Client: The target is an HTH cro/C1-type domain-containing protein: MTMSQTLTAGDPERARVMTMAVMRAAEKLGLSGKDLATILGVSEPTVSRMRKNEFRLEEGSKAFELGALFVRLFRSLDAITGGDSKVAHAWLRNENRALGGRPLDQIKTITGLTHGLAYLDSRRAPL

The starting nanobody, numbered sequentially along its chain, is: QVQLVESGGGLVQAGGTLKLSCAASGSFADSLFIAWYRQAPGKQRELVASILFDEFIFYADSVKGRFTISKDNAENTLYLRMNSLKPEDTAVYYCKALELPNGEVYSYWGQGTQVTVSS

Predicted complex (target, then binder):
Amino acid sequence: MTMSQTLTAGDPERARVMTMAVMRAAEKLGLSGKDLATILGVSEPTVSRMRKNEFRLEEGSKAFELGALFVRLFRSLDAITGGDSKVAHAWLRNENRALGGRPLDQIKTITGLTHGLAYLDSRRAPL
Amino acid sequence: QVQLVESGGGLVQAGGTLKLSCAASGSFADSLFIAWYRQAPGKQRELVASILFDEFIFYADSVKGRFTISKDNAENTLYLRMNSLKPEDTAVYYCKALELPNGEVYSYWGQGTQVTVSS
Repeated sequence: MTMSQTLTAGDPERARVMTMAVMRAAEKLGLSGKDLATILGVSEPTVSRMRKNEFRLEEGSKAFELGALFVRLFRSLDAITGGDSKVAHAWLRNENRALGGRPLDQIKTITGLTHGLAYLDSRRAPL
Repeated sequence: QVQLVESGGGLVQAGGTLKLSCAASGSFADSLFIAWYRQAPGKQRELVASILFDEFIFYADSVKGRFTISKDNAENTLYLRMNSLKPEDTAVYYCKALELPNGEVYSYWGQGTQVTVSS
């Protein structure tokens, strides 16, 4: 068996890829720079710099960890909605009793983000 | 986890065509980012082409219009079709996958396949 796995920690390309993934997921979900900034715990100017490839979410930072959870949430939602951006957009913006509010508002806190992810993961294809 | 094996490299004259394959032995479907990188002698490894979220395709400026990346989900295989090859494309080409299984970031590299373009 040929080993091909690279060590995961300290790979600067992972910061670049995570930043790109966050920006693309936000685009697909129709998030404003303000919404994304709040979800990641960064400033709106920082989100603007991320969009211009002038800032990267560094592995080990809190913003990187929140970005990773946000991307996971997007992937779960995308899988459930079959890639339909209109359905995903609506899900985020309509009241969800299980999450205690609009998912978009709930995921602006780490507790709400993790609850939203758990909710979506429980609704994906059968285990 | 995922093992990646590249094939299809070789020696080709300038203007020629090659098709690289990267076979995955694991859950390629769990990868959010899959890509081809290359490393020329004495240079750093660079991104050539990538697919993010099975939707967003990127090409380095140096290969746009000449290279095509694609994926076959049923066979867990990533491809790079390289046309109009130039000596500057000479490099070891690597396949990469990145996934987020539990909120942690994991990346996997293949062993690489040599592409040599003679003038």

Consultant: Every structure and binding outcome here comes from computation rather than experiment.

Client: The first mutant is F56I. The binder's F56, in CDR2, rests against target R24 and K28. How would you summarise the predicted effect on binding?

Consultant: Greatly reduced binding, with no reliable placement on the target. A flat ring probably suits the long hydrocarbon stems of arginine and lysine better than branched isoleucine does.

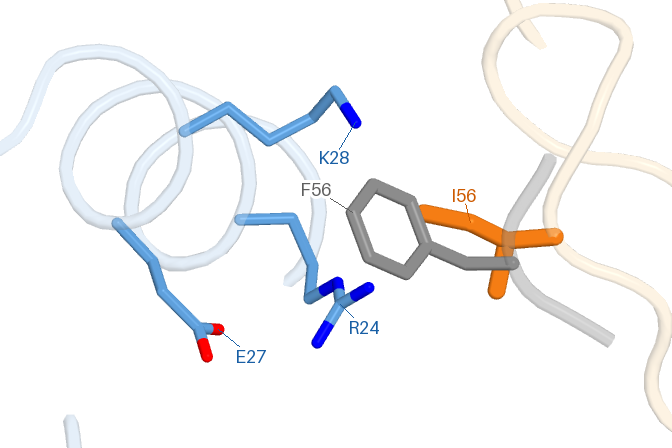
F56I beside target R24, E27 and K28, with the old side chain gray, the new one orange and target residues blue. In every panel, a dashed line is a polar contact in that particular model; only those that persist from model to model count as bonds in the text.

Client: Y106L replaces a CDR3 tyrosine that touches target T8. Is predicted binding diminished?

Consultant: No, it is about the same. Leucine finds no lasting contact, which suggests that touching T8 matters little. The starting design stays.

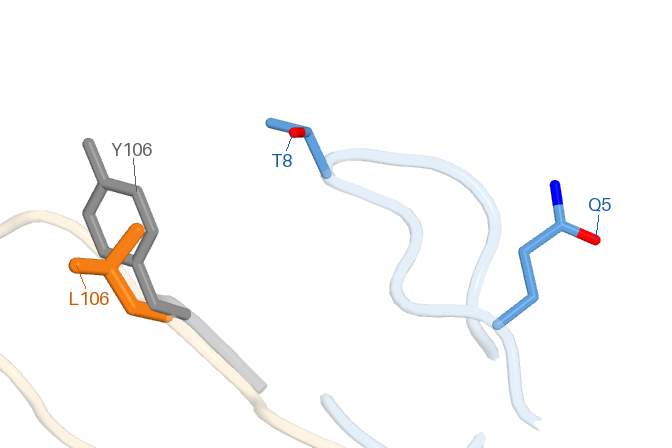
Y106L with target Q5 and T8.

Client: V105 in CDR3 contacts target R14 and F64, and its backbone hydrogen-bonds to R14. Does V105L strengthen or weaken the modelled complex?

Consultant: It strengthens it, giving the best design so far. Leucine keeps both interactions with R14, though the F64 contact goes and the binder's L98 loses touch with R14. The longer side chain may fit better, but the contacts don't explain the gain.

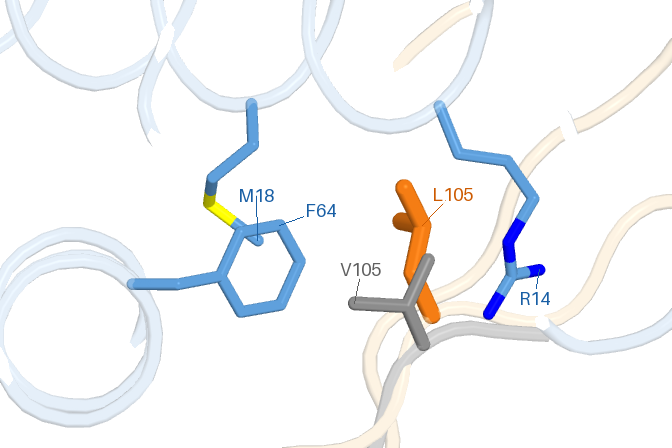
V105L with target R14, M18 and F64.

Client: Next come L52F and L105M together. L52 in CDR2 lies against target M20, A21 and R24, and L105 against R14. What is the predicted consequence?

Consultant: Much weaker binding. F52 trades R24 for V17, while M105 keeps R14 and adds M18 and F64. The binder's F33 loses target M20, and its F56 loses K28. The bulkier ring may unsettle its neighbours, but either substitution could be responsible.

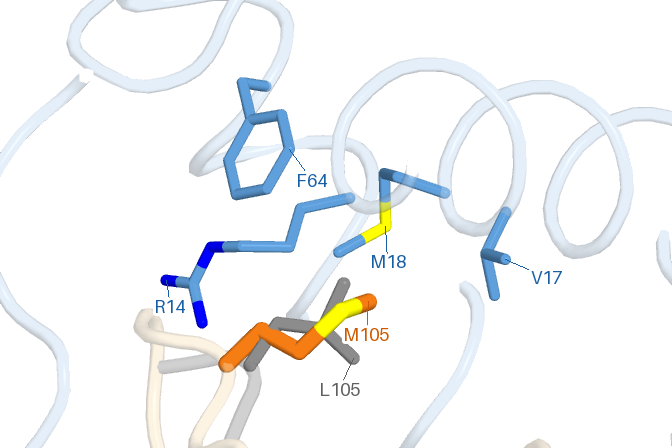
L105M with target R14, V17, M18 and F64.

Client: F56V puts valine in place of the ring against target R24 and K28. Is binding expected to diminish?

Consultant: Yes. Valine reaches only R24. The binder's E55 gains a salt bridge to R24, but its L32, F33 and L52 lose target R75, M20 and R24 respectively. The ring seems to help seat the surrounding residues too.

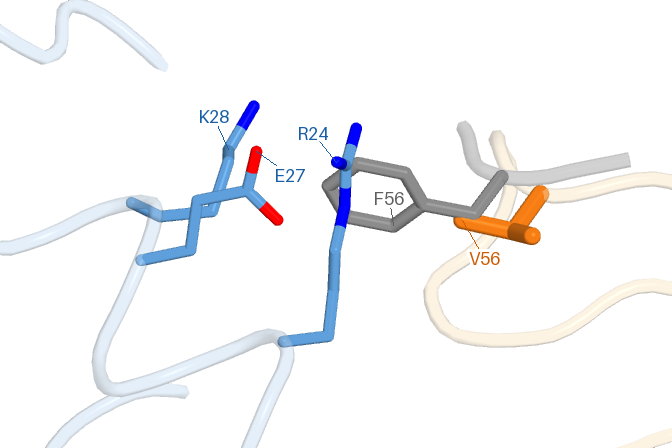
F56V with target R24, E27 and K28.

Client: F53 in CDR2 contacts target A21, R24, A25, V71, F74 and R75. Does F53A strengthen or weaken the predicted complex?

Consultant: It weakens it. Alanine retains only R75, and CDR1 loses contacts with R75 and M20, although the binder's D54 gains a salt bridge to R75. Phenylalanine likely fills a largely hydrophobic hollow between helices that a methyl group leaves empty.

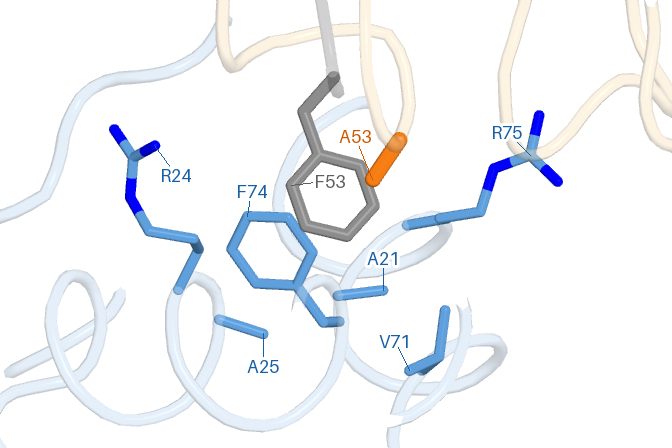
F53A with target A21, R24, A25, V71, F74 and R75.

Client: L105P alters the leucine that leans on target R14 and hydrogen-bonds to it through the backbone. Summarise the predicted effect.

Consultant: Sharply reduced binding, and no trustworthy arrangement of the complex. Proline restricts the backbone and lacks an amide hydrogen, so it may distort this stretch of CDR3.

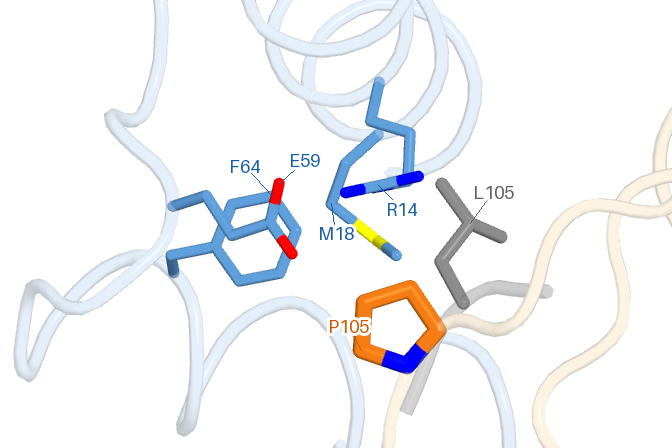
L105P with target R14, M18, E59 and F64.

Client: S31 in CDR1 only grazes target R75. Does S31A diminish modelled binding?

Consultant: No, it is essentially unchanged. A31 hydrogen-bonds to R75 through its backbone, which needs no hydroxyl, so the serine side chain appears dispensable. V105L remains the only substitution kept.

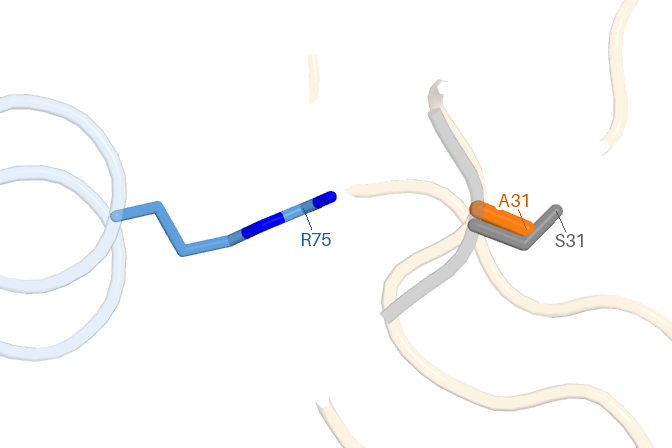
S31A with target R75.

Client: S107 in CDR3 brushes target Q5, T6, D11 and R14. Is S107N predicted to strengthen or weaken the complex?

Consultant: To weaken it. Asparagine settles against R14, perhaps adding bulk without a compensating charge attraction, though the contacts give no clear cause.

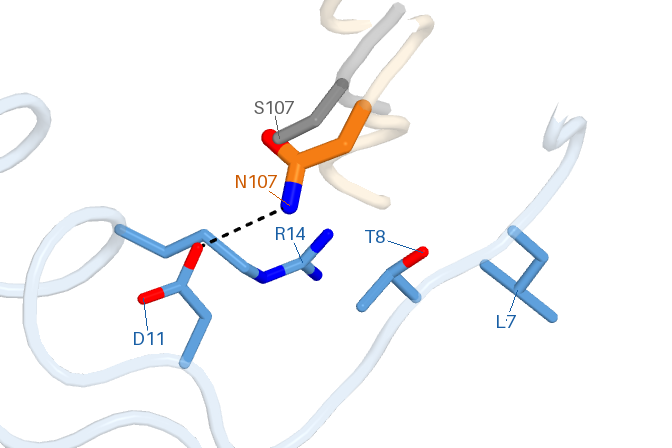
S107N with target L7, T8, D11 and R14.

Client: Now L32H with F56W. L32 in CDR1 rests on target R75, and F56 on R24 and K28. What is the computed consequence?

Consultant: Binding falls steeply, and the binder has no dependable position. Histidine is more polar than leucine, and tryptophan may be too large for its site, but their effects can't be separated.

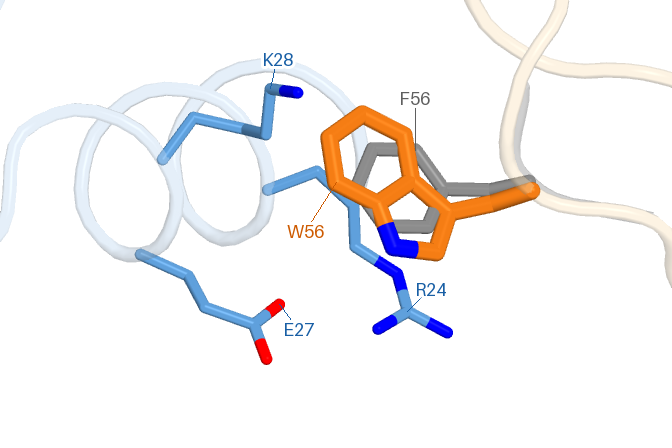
F56W, laid onto the earlier design's pose, with target R24, E27 and K28.

Client: F58E changes a CDR2 residue with no consistent target contact. Is predicted binding diminished?

Consultant: No, it is greatly enhanced, and this becomes the best design so far. E58 only skims target M20, which doesn't account for so large a gain. One possibility is that a negative charge suits a target face rich in arginine.

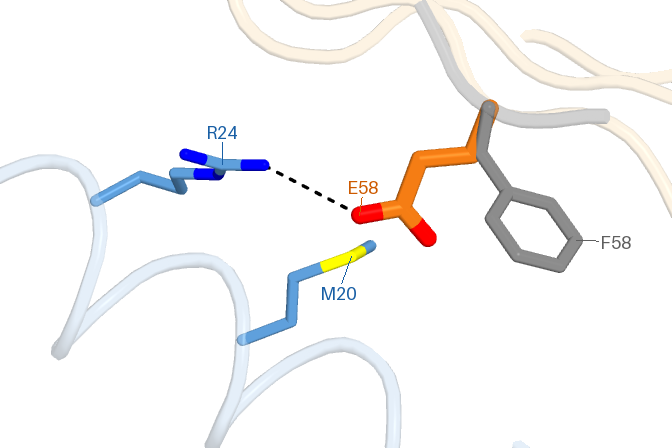
F58E with target M20 and R24.

Client: F53W comes with L105Y. F53 sits among target A21, R24, A25, V71, F74 and R75, while L105 now touches R14, M18 and F64, keeping its backbone hydrogen bond. Is the modelled complex stronger or weaker?

Consultant: Weaker. W53 keeps F74 and R75 and reaches K28, but loses the rest, and the binder's A29 and L32 let go of R75. Y105 keeps leucine's contacts and adds a hydrogen bond to the R14 backbone. That points to tryptophan fitting the hollow poorly, though neither substitution is isolated.

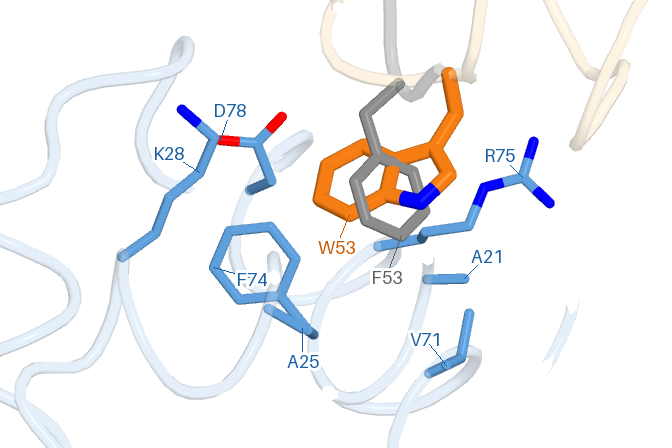
F53W with target A21, A25, K28, V71, F74, R75 and D78.

Client: G103I and S107D are both in CDR3. G103 hardly reaches target A68 and R72, and S107 now hydrogen-bonds to R14. Summarise their predicted effect.

Consultant: Enhanced binding, so both join the best design so far. I103 lies against target E65, A68 and L69, and D107 forms a salt bridge with R14, despite the nearby like charge of target D11. The binder's N102 gains a hydrogen bond to R72, while L105 loses its backbone bond to R14. Added hydrophobic contact and charge pairing could both help, so neither gets sole credit.

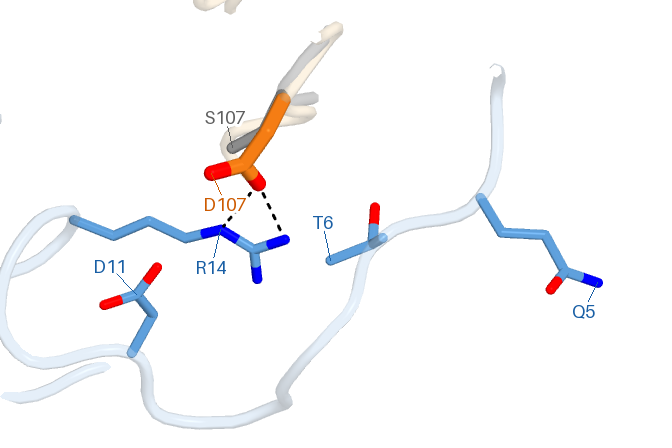
S107D with target Q5, T6, D11 and R14.

Client: Take L32G with N102I. L32 contacts target R75, and N102 in CDR3 hydrogen-bonds to R72. Is binding diminished in the prediction?

Consultant: Yes. Glycine scarcely meets R75, and isoleucine, whose side chain cannot hydrogen-bond, makes no stable contact. The binder's L100 also loses target M18, A68 and R72. Either substitution could loosen its loop's hold.

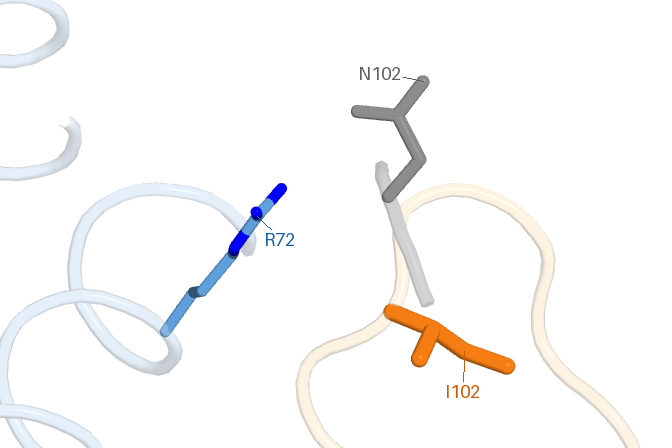
N102I with target R72.

Client: What about E55D with L105G? E55 in CDR2 lies along target K28 and forms a salt bridge with it, and L105 covers R14, M18 and F64. Do they strengthen or weaken the computed complex?

Consultant: They weaken it. D55 forms salt bridges with both R24 and K28, but G105 makes only faint contact with R14. The binder's F56 loses K28, and N102 loses R72. New backbone hydrogen bonds from CDR3 to R14 and R72 evidently don't compensate. Losing leucine's hydrophobic cover is a plausible cause, though the shorter acid may contribute.

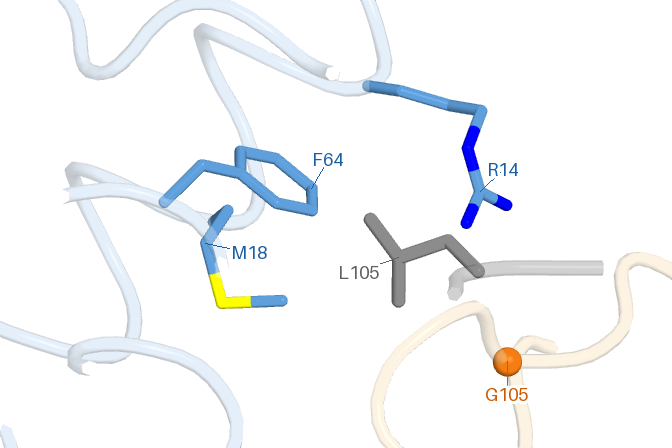
L105G with target R14, M18 and F64.

Client: F56Y adds a hydroxyl to the ring against target R24 and K28. What is the predicted consequence?

Consultant: Binding is about unaltered, and the design keeps phenylalanine. Y56 holds R24 but not K28, and the binder's E55 no longer lies along K28. Since tyrosine is tolerated where isoleucine and valine are not, the six-membered ring is probably what counts.

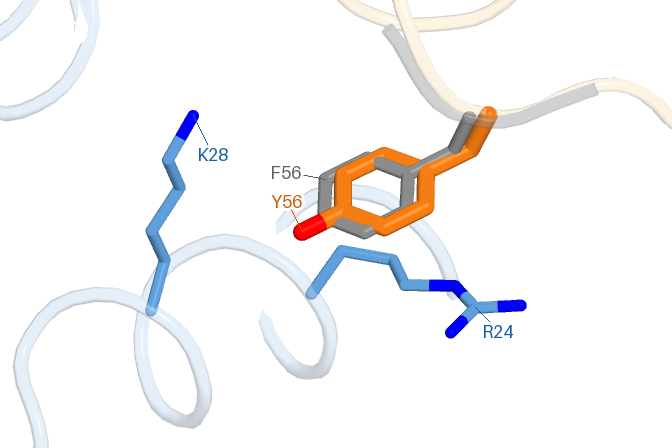
F56Y with target R24 and K28.

Client: Which design is best overall?

Consultant: The one carrying F58E, G103I, V105L and S107D, predicted with a confident interface to bind far better than the start: QVQLVESGGGLVQAGGTLKLSCAASGSFADSLFIAWYRQAPGKQRELVASILFDEFIEYADSVKGRFTISKDNAENTLYLRMNSLKPEDTAVYYCKALELPNIELYDYWGQGTQVTVSS

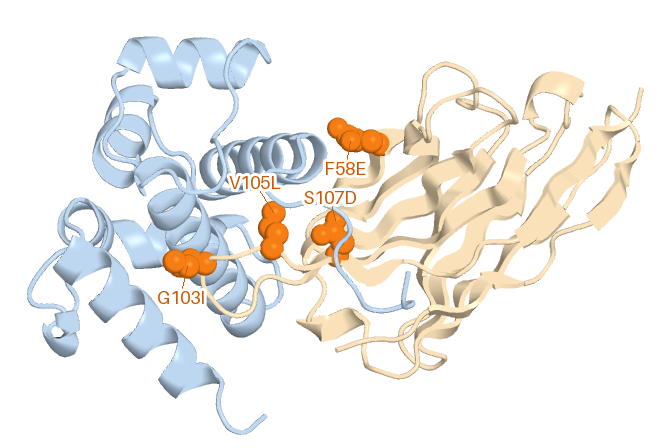
The final complex, with the target pale blue, the binder pale orange and side chains that differ from the start as orange spheres.

Client: What does this target want from a binder?

Consultant: The predictions favor hydrophobic side chains against its helices, with acidic partners for its basic residues. In CDR2, that means phenylalanine at 53 between target A21, A25, V71 and F74, phenylalanine or tyrosine at 56 against R24, and leucine at 52 over M20 and A21. In CDR3, they favor leucine at 105 against R14, M18 and F64, with L100 and I103 covering the helix around target A68.

Around this core, the binder's E55 pairs with K28, D107 with R14 and, in the final model, E58 with R16. N102 hydrogen-bonds to R72, and CDR1 holds R75 through its backbone and L32. The support for I103 and D107 is joint, while positions 31 and 106 tolerate the substitutions tried.

The predictions argue against branched aliphatic residues at 56, alanine at 53, proline at 105 and asparagine at 107. Larger rings at 52, 53 or 56, and glycine at 32 or 105, also look unfavorable, though those appear only in double mutants.